Editing a minibinder against a Chryseobacterium protein

Target, from a Chryseobacterium carboxypeptidase regulatory-like domain-containing protein: MSKTIFFSAVILMATSCTGRIKIPDISGTVYEAKTLKPIENADIYIDEDSKAKTDAQGRFLIKKKMYSEKISVGGEAPPVIYKMTISKKEYKDTIIHYKNLFGGGNKNLTVKYDTIILKKK

Starting binder, 88 residues: SRTFIIKVADALKLAEHEVDEDGNDVYRAVLELPGVGPATFEMTVEANNEDGIASVEITYIDKKGNEIVHPFDVFLTPDAKAEFEVNN

Predicted structure:
Amino acid sequence: MSKTIFFSAVILMATSCTGRIKIPDISGTVYEAKTLKPIENADIYIDEDSKAKTDAQGRFLIKKKMYSEKISVGGEAPPVIYKMTISKKEYKDTIIHYKNLFGGGNKNLTVKYDTIILKKK
Amino acid sequence: SRTFIIKVADALKLAEHEVDEDGNDVYRAVLELPGVGPATFEMTVEANNEDGIASVEITYIDKKGNEIVHPFDVFLTPDAKAEFEVNN
């Protein structure tokens, strides 16, 4: 018979994170301009943590990213701002800018790019 | 999934107009999407719009409660339209 006395008051999870979205969930589909066929293995890049490759149907998903620390100034959510680059060998880069002044407070925000076109060099 | 097409000219007939702090023209309307519900149409034309391009966003709440945004750049022509797919 051994008795183990647990003294570990592990104060875990004290932070109910009211996190702010830095990058929303982003999805889209990438097509070639002339053929309108989907482009597989195109690189989608925002930053080191927010990047993807397109699948066989030209589809991609970037998972949302929250701010690493809680910031609340004036009670308003920070804006959602990003620059997304879509690239593939033999194609000109396409750059998409997004700005939503109030999107950072909505944890369920999703942005869908139904059609992104790449043009050959 | 269903594909919707919104003619910009038709949306503008329903839109309220304002000018934002940067001098951009902003047009907003609420459109009813069959089987989806209300959606917000918002078009922004920058004050120094040399390219004839407007930014359009279609926003709605999906059946799971997610806020979905479909952004577009459109040329400002009589035939301008936004085409997007709504998934279940």

The site centres on a target strand running from Leu109 to Tyr113. The binder lays its sixth strand alongside it, with Glu67 and Val69 making backbone hydrogen bonds to target Asn108, Thr110 and Lys112. Binder Ile68, His70 and Pro71 rest against this stretch, and His70 and Glu85 hydrogen-bond to target Asp114.

All structures and binding outcomes here are computed, not measured. Each mutant is made from the running best, initially the starting binder, and compared with it.

1. Does p.His17Val + p.His70Arg reduce how well the binder holds onto the target? Yes, the predicted hold is reduced. Binder His17, on the second strand, has no stable contact, while His70 lies against target Lys112 and hydrogen-bonds to Asp114. The mutant cannot be placed reliably on the target, and this pair alone does not show which edit is responsible.

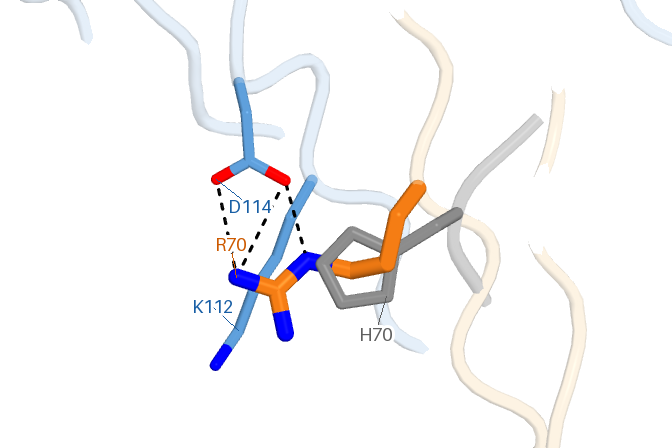
Close-up of p.His70Arg, with the old side chain in gray, the new one in orange, and target Lys112 and Asp114 in blue. Only one of the repeated predictions is pictured each time, with dashes for its possible hydrogen bonds; some don't hold up in repeat predictions, and the text doesn't count them.

2. Would p.Asp73Gln hurt the binder's grip on the target? Yes, it is predicted to weaken binding. The edit replaces an acid on the sixth strand with a longer, neutral amide. Binder Asp73 has no lasting contact to lose and the mutant's placement is uncertain, so the contacts do not explain the result.

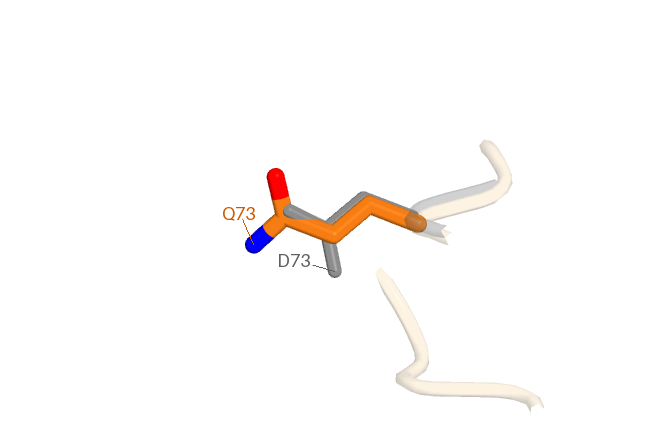
The p.Asp73Gln mutant laid onto the earlier pose, with no target residue near enough to draw.

3. How does p.His70Arg alone affect the binder's recognition of the target? Predicted recognition suffers. Binder His70 touches both target Lys112 and Asp114, whereas the arginine mutant finds no dependable binding position. Arginine could in principle pair with the aspartate, but its length and positive charge may be awkward beside the lysine.

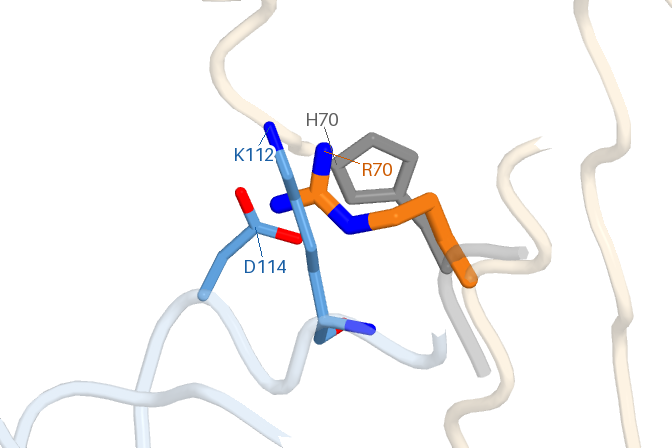
The p.His70Arg mutant laid onto the earlier pose, beside target Lys112 and Asp114.

4. Is the interaction likely to be reinforced by p.Gly65Tyr? No, it is predicted to be undermined. Binder Gly65, on the sixth strand, only grazes target Asn108, and the mutant has no clear docking arrangement. Glycine may allow a backbone shape or close approach that a bulky ring cannot, though the contacts do not establish this.

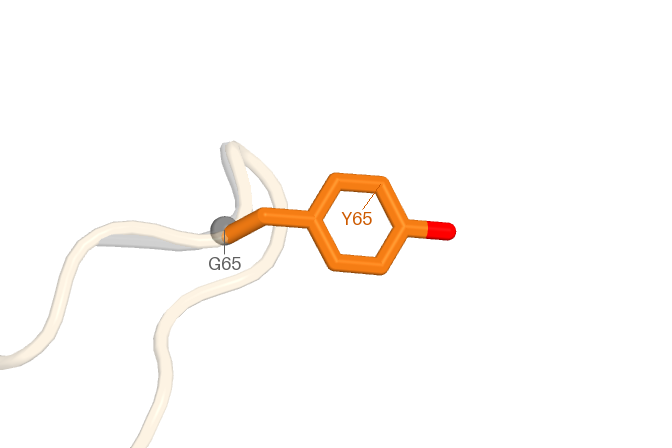
The p.Gly65Tyr mutant laid onto the earlier pose, with no target residue within drawing range.

5. Does p.Glu57Arg loosen the binder's hold? Yes, the modelled hold is reduced. Binder Glu57, on the fifth strand, brushes target Tyr98. Reversing its charge leaves the arrangement of the complex uncertain, which so faint a contact does little to explain. The starting binder remains the running best.

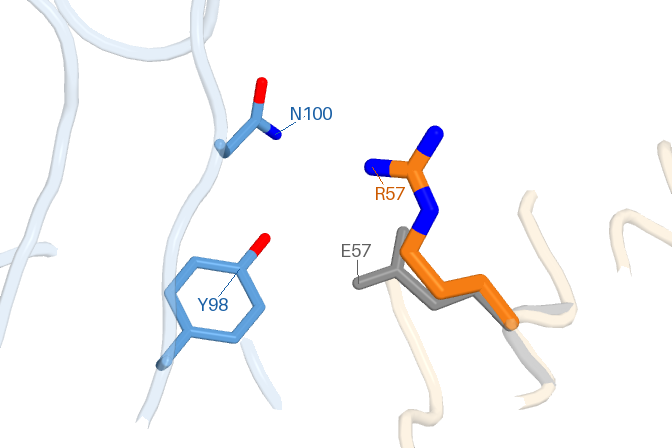
The p.Glu57Arg mutant laid onto the earlier pose, near target Tyr98 and Asn100.

6. Would p.Glu67Ile hurt the binder's grip? No, it is predicted to improve it. Binder Glu67 hydrogen-bonds to target Asn106 and leans on Leu109. Isoleucine gives up that hydrogen bond but rests against both residues, keeping the backbone pairing with target Asn108 and Thr110. A branched, nonpolar side chain probably suits the leucine better than an acid does, and it also favors strand geometry. This edit is carried forward.

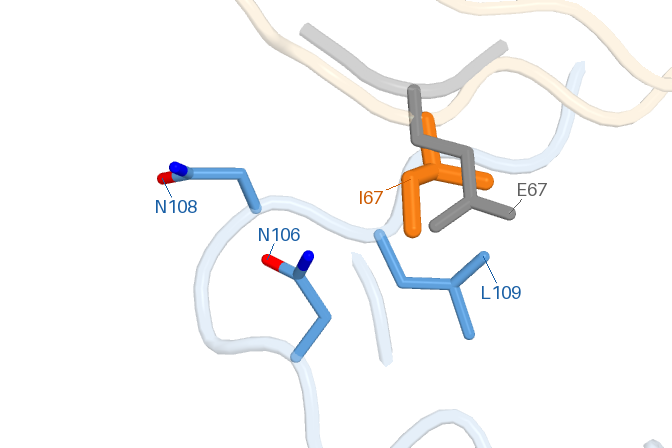
Close-up of p.Glu67Ile with target Asn106, Asn108 and Leu109.

7. What does p.Val69Ala do to recognition of the target? Computed recognition suffers. Alanine keeps valine's backbone bonds to target Thr110 and Lys112 and touches Val111. Elsewhere, binder Asp51 gains a salt bridge to target Lys119, and binder Glu57 a hydrogen bond to target Tyr98. However, binder Ile67, Ile68 and Glu85 lose contacts with target Asn106, Thr110 and Asp114, respectively. Alanine's smaller size and weaker strand preference may unsettle the fit, so new contacts need not mean a better design.

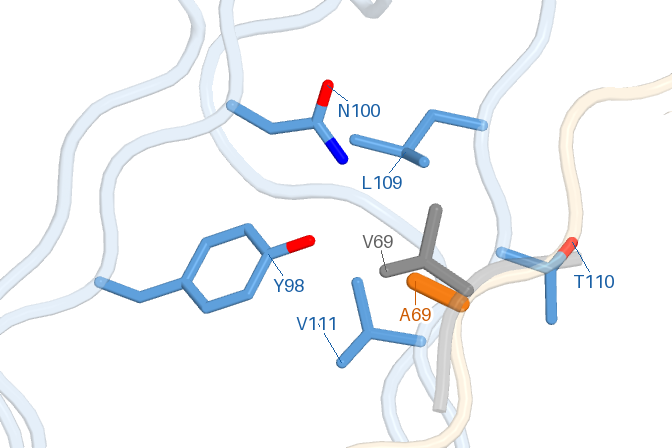
Close-up of p.Val69Ala with target Tyr98, Asn100, Leu109, Thr110 and Val111.

8. Is p.Arg28Phe + p.Glu85Tyr likely to reinforce the interaction? No, the prediction has it severely undermined. Binder Arg28, on the third strand, makes no consistent contact, while Glu85, on the seventh, has a backbone hydrogen bond to target Asp114. With aromatic rings replacing both charges, no trustworthy placement emerges, and the loss cannot be assigned to either edit.

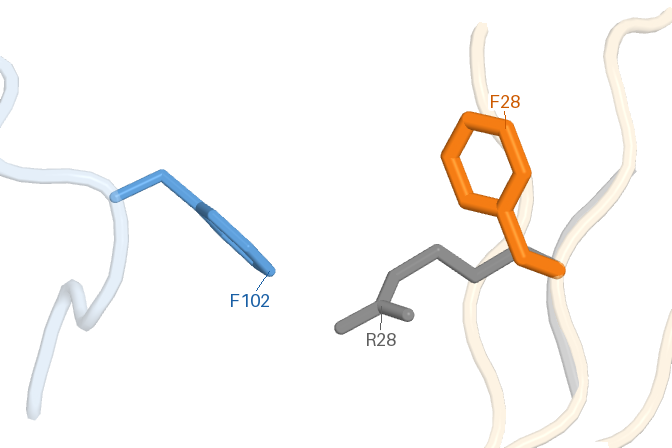
The p.Arg28Phe edit, with the mutant laid onto the earlier pose, near target Phe102.

9. Does p.Val69Glu reduce the binder's hold on the target? Yes, the predicted hold is greatly reduced. Binder Val69 sits within the paired strand, bonded through its backbone to target Thr110 and Lys112, and the mutant has no reliable docking position. A charge is probably costly among nearby target Tyr98, Leu109 and Val111. The running best still carries only p.Glu67Ile.

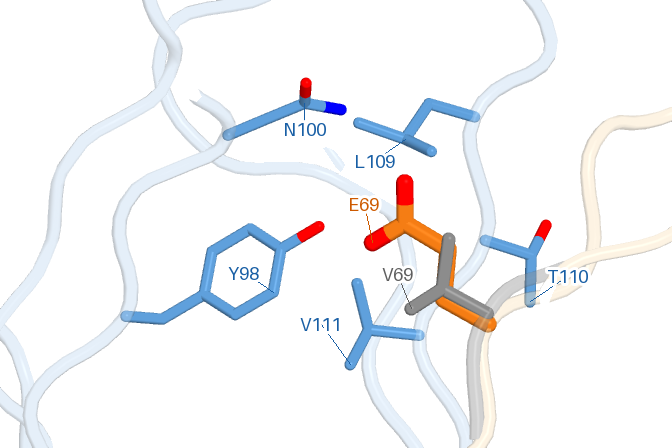
The p.Val69Glu mutant laid onto the earlier pose, among target Tyr98, Asn100, Leu109, Thr110 and Val111.

10. Would p.Pro71His + p.Asp73Gln hurt the binder's grip? No, it is predicted to improve it greatly. Binder Pro71 rests on target Val111 and Tyr113 but has no backbone NH to donate. His71 stays against Tyr113 and adds backbone bonds with target Lys112, Asp114 and Thr115. Binder Gln73, replacing an unengaged aspartate, pairs with the backbone of target Thr115 and hydrogen-bonds to that of Ile117. The binder shifts: its Asp51 forms a salt bridge with target Lys119, its Ile53 meets target Ile117, its Ile67 trades target Asn106 for Lys107, and its Ile68 eases off the target. Since p.Asp73Gln alone fares worse in the starting binder, removing proline plausibly extends the strand pairing and brings position 73 within reach, although no mutant isolates p.Pro71His. Both edits are carried forward.

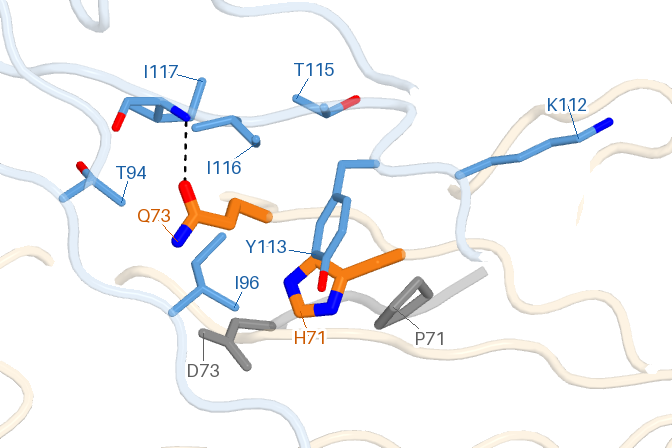
Close-up of p.Pro71His + p.Asp73Gln with target Thr94, Ile96, Lys112, Tyr113, Thr115, Ile116 and Ile117.

11. What is the effect of p.Ile68Thr + p.Glu83Lys on recognition? Predicted recognition looks essentially the same. Binder Ile68 now only skims target Thr110 and Lys112, and threonine settles against Lys112. Binder position 83, on the seventh strand, hardly reaches target Asp114 with either charge. Both positions seem peripheral, and neither edit is kept.

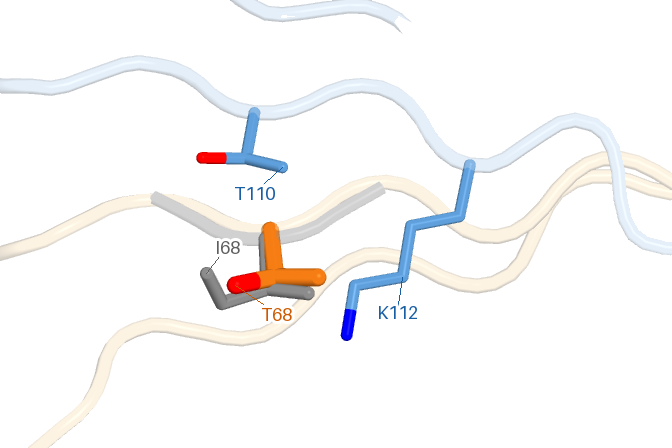
Close-up of p.Ile68Thr with target Thr110 and Lys112.

12. Is the interaction likely to be reinforced by p.Phe72Lys? No, it is predicted to be badly undermined. Binder Phe72 lies against target Asp114. Lysine forms no salt bridge with that acid, only grazing it and target Tyr113, and the binder docks differently. The phenyl ring may help seat this part of the strand in a way that a flexible, charged chain cannot.

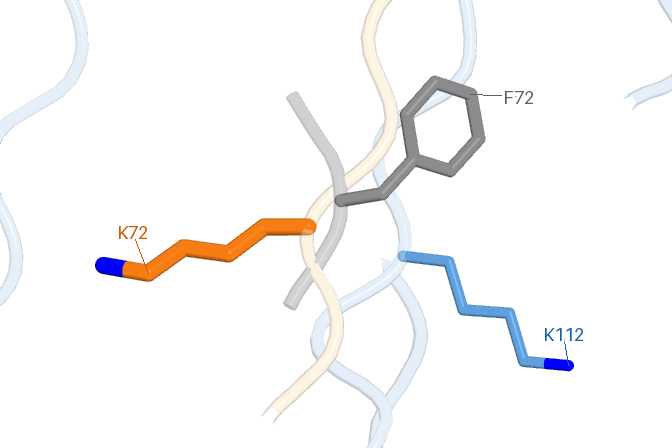
Close-up of p.Phe72Lys, with the old binder laid onto the new pose, near target Lys112.

13. Does p.Ile53Tyr + p.Val69Lys weaken the binder's hold? Yes, the computed hold falls sharply. Binder position 53, on the fifth strand, swaps target Ile117 for Lys119. Binder Lys69 keeps valine's backbone bonds and contact with target Val111, and also reaches Tyr98 and Leu109. Meanwhile, binder Ile67 leaves target Lys107, and binder Phe75 leaves target Ala33. A charge in largely nonpolar surroundings and the lost contact between isoleucines are both plausible costs, but cannot be separated here.

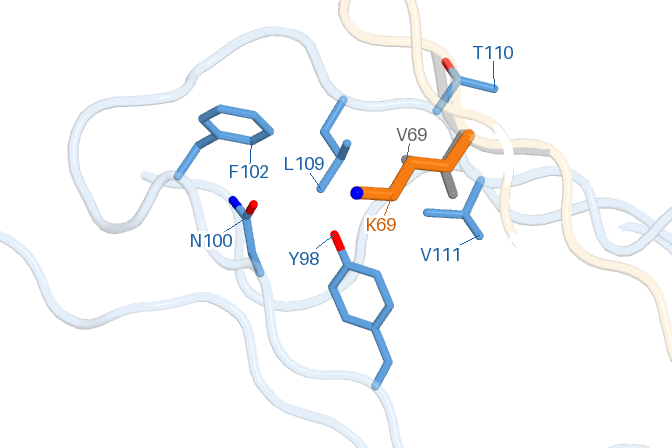
Close-up of p.Val69Lys with target Tyr98, Asn100, Phe102, Leu109, Thr110 and Val111.

14. Would p.Ile67Met + p.Glu83Asp hurt the binder's grip? No, binding is expected to hold steady. Binder Met67 preserves the backbone pairing and the contact with target Leu109, exchanging Lys107 for Phe102 and Asn106. Binder Asp83, like the glutamate, scarcely meets target Asp114. Position 67 appears to accept either nonpolar shape, and the running best is unchanged.

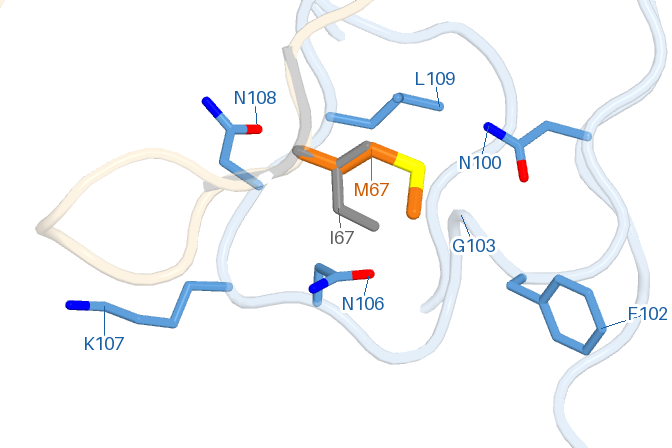
Close-up of p.Ile67Met with target residues including Phe102, Asn106, Lys107, Asn108 and Leu109.

15. How does p.Gln73Asn affect recognition of the target? Modelled recognition suffers. The shorter amide retains glutamine's hydrogen bonds to the backbone of target Thr115 and Ile117, and even adds a close contact with Ile117. The contacts therefore do not explain the decline, though glutamine's extra reach may allow a less strained geometry.

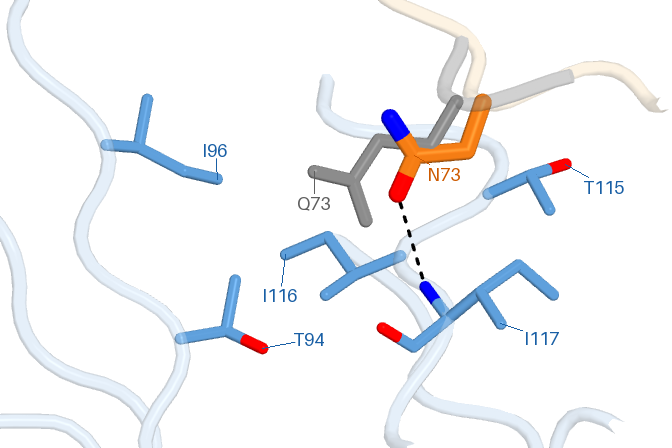
Close-up of p.Gln73Asn with target Thr94, Ile96, Thr115, Ile116 and Ile117.

16. Is p.Ile67Glu + p.Phe75Ala likely to reinforce the interaction? No, the predicted interaction is much weaker. Binder Glu67 keeps the backbone pairing and hydrogen-bonds to target Asn100 and Asn106, but gives up Lys107 and puts an acid beside Leu109 again. Binder Ala75 loses the ring's contact with target Ala33, while binder Asn66 gains a hydrogen bond to target Asn108. Added polar bonds apparently cannot replace nonpolar contact. Mutant 6 suggests that position 67 contributes, but the share of position 75 is unknown.

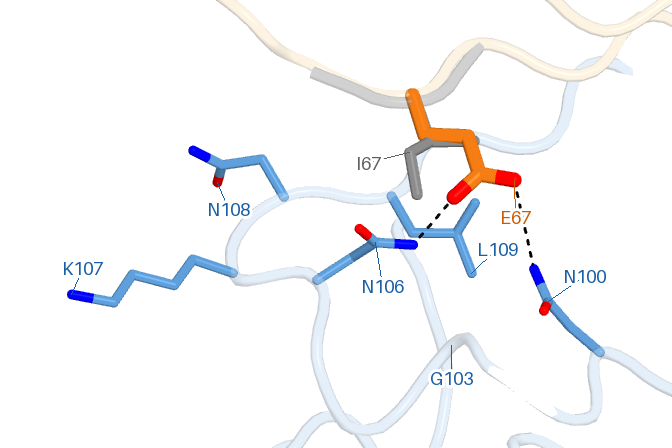
Close-up of p.Ile67Glu with target Asn100, Gly103, Asn106, Lys107, Asn108 and Leu109.

17. Does p.Val69Tyr + p.Phe72His reduce how well the binder holds on? Yes, the predicted hold is far poorer. The binder docks differently, with Tyr69 against target Tyr98 and Asn100 and without valine's backbone bonds to Thr110 and Lys112. Binder His72 leaves target Asp114 and merely brushes Ile96, His97 and Tyr113. Tyrosine may be too bulky for the paired strands, although either edit could drive the move.

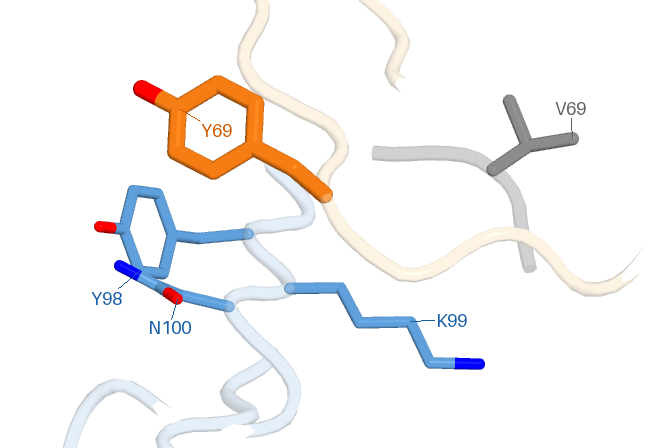
Close-up of p.Val69Tyr, with the old binder laid onto the new pose, near target Tyr98, Lys99 and Asn100.

18. Would p.Phe72Glu + p.Phe84Pro hurt the binder's grip? Yes, it is expected to weaken binding greatly. Binder Glu72 puts a negative charge beside target Asp114, where the ring rested. Binder position 84 moves from grazing Asp114 to grazing target Leu36. Binder His71 loses its backbone bond with target Thr115, and binder Phe75 its contact with target Ala33. Charge repulsion and a proline disturbing the seventh strand could each contribute.

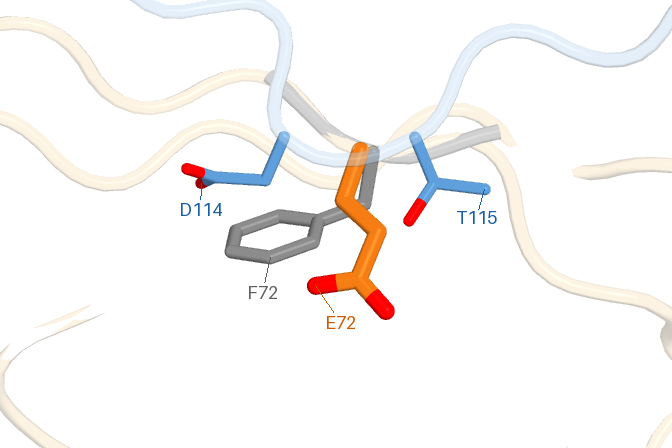
Close-up of p.Phe72Glu with target Asp114 and Thr115.

19. What does p.His70Glu do to recognition? Predicted recognition suffers severely. Glutamate gains a salt bridge with target Lys112, but replaces histidine's hydrogen bond to Asp114 with a close approach of like charges. Binder His71 also loses its backbone bond with target Thr115. Since arginine fares poorly too, a largely neutral hydrogen-bonding residue seems best suited between these opposite charges.

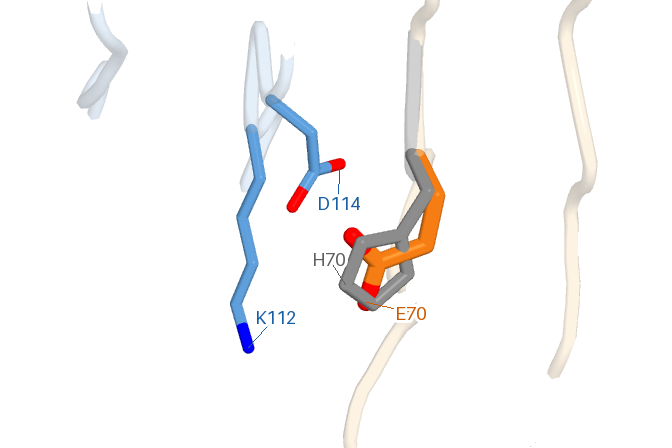
Close-up of p.His70Glu with target Lys112 and Asp114.

The best design overall carries p.Glu67Ile + p.Pro71His + p.Asp73Gln. It is predicted to bind far better than the starting binder, and its interface is modelled with confidence.

Final binder: SRTFIIKVADALKLAEHEVDEDGNDVYRAVLELPGVGPATFEMTVEANNEDGIASVEITYIDKKGNIIVHHFQVFLTPDAKAEFEVNN

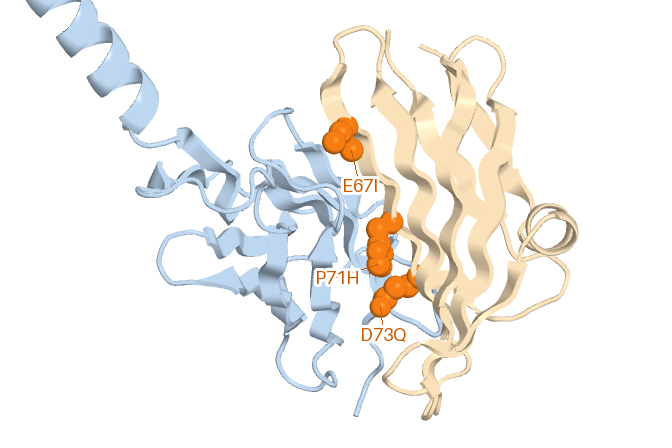
The whole final complex, with the target in pale blue, the binder in pale orange, and side chains that differ from the start as orange spheres.

The predictions favor a binder strand that pairs along the target backbone from Asn108 to Thr115, through binder positions 67, 69, 71 and 73. Position 67 prefers a nonpolar side chain, isoleucine or methionine, against target Leu109. Position 69 does best as a compact, branched valine beside target Val111. Histidine at 71 and glutamine at 73 are favored together, the former resting on target Tyr113 and the latter reaching the backbone of Ile117.

Between these anchors, the predictions favor binder His70, spanning target Lys112 and Asp114, and binder Phe72 against Asp114. Binder Asp51, Ile53 and Phe75 add contacts with target Lys119, Ile117 and Ala33, respectively, although none is tested alone.

The predictions argue against proline within the pairing stretch, an acid at 67, a smaller or charged residue at 69, and a shorter amide at 73. A bulky ring at 69 is also suspect, though seen only alongside another edit. They also favor keeping charge of either sign away from positions 70 and 72, even when a nearby target residue seems to offer a salt bridge.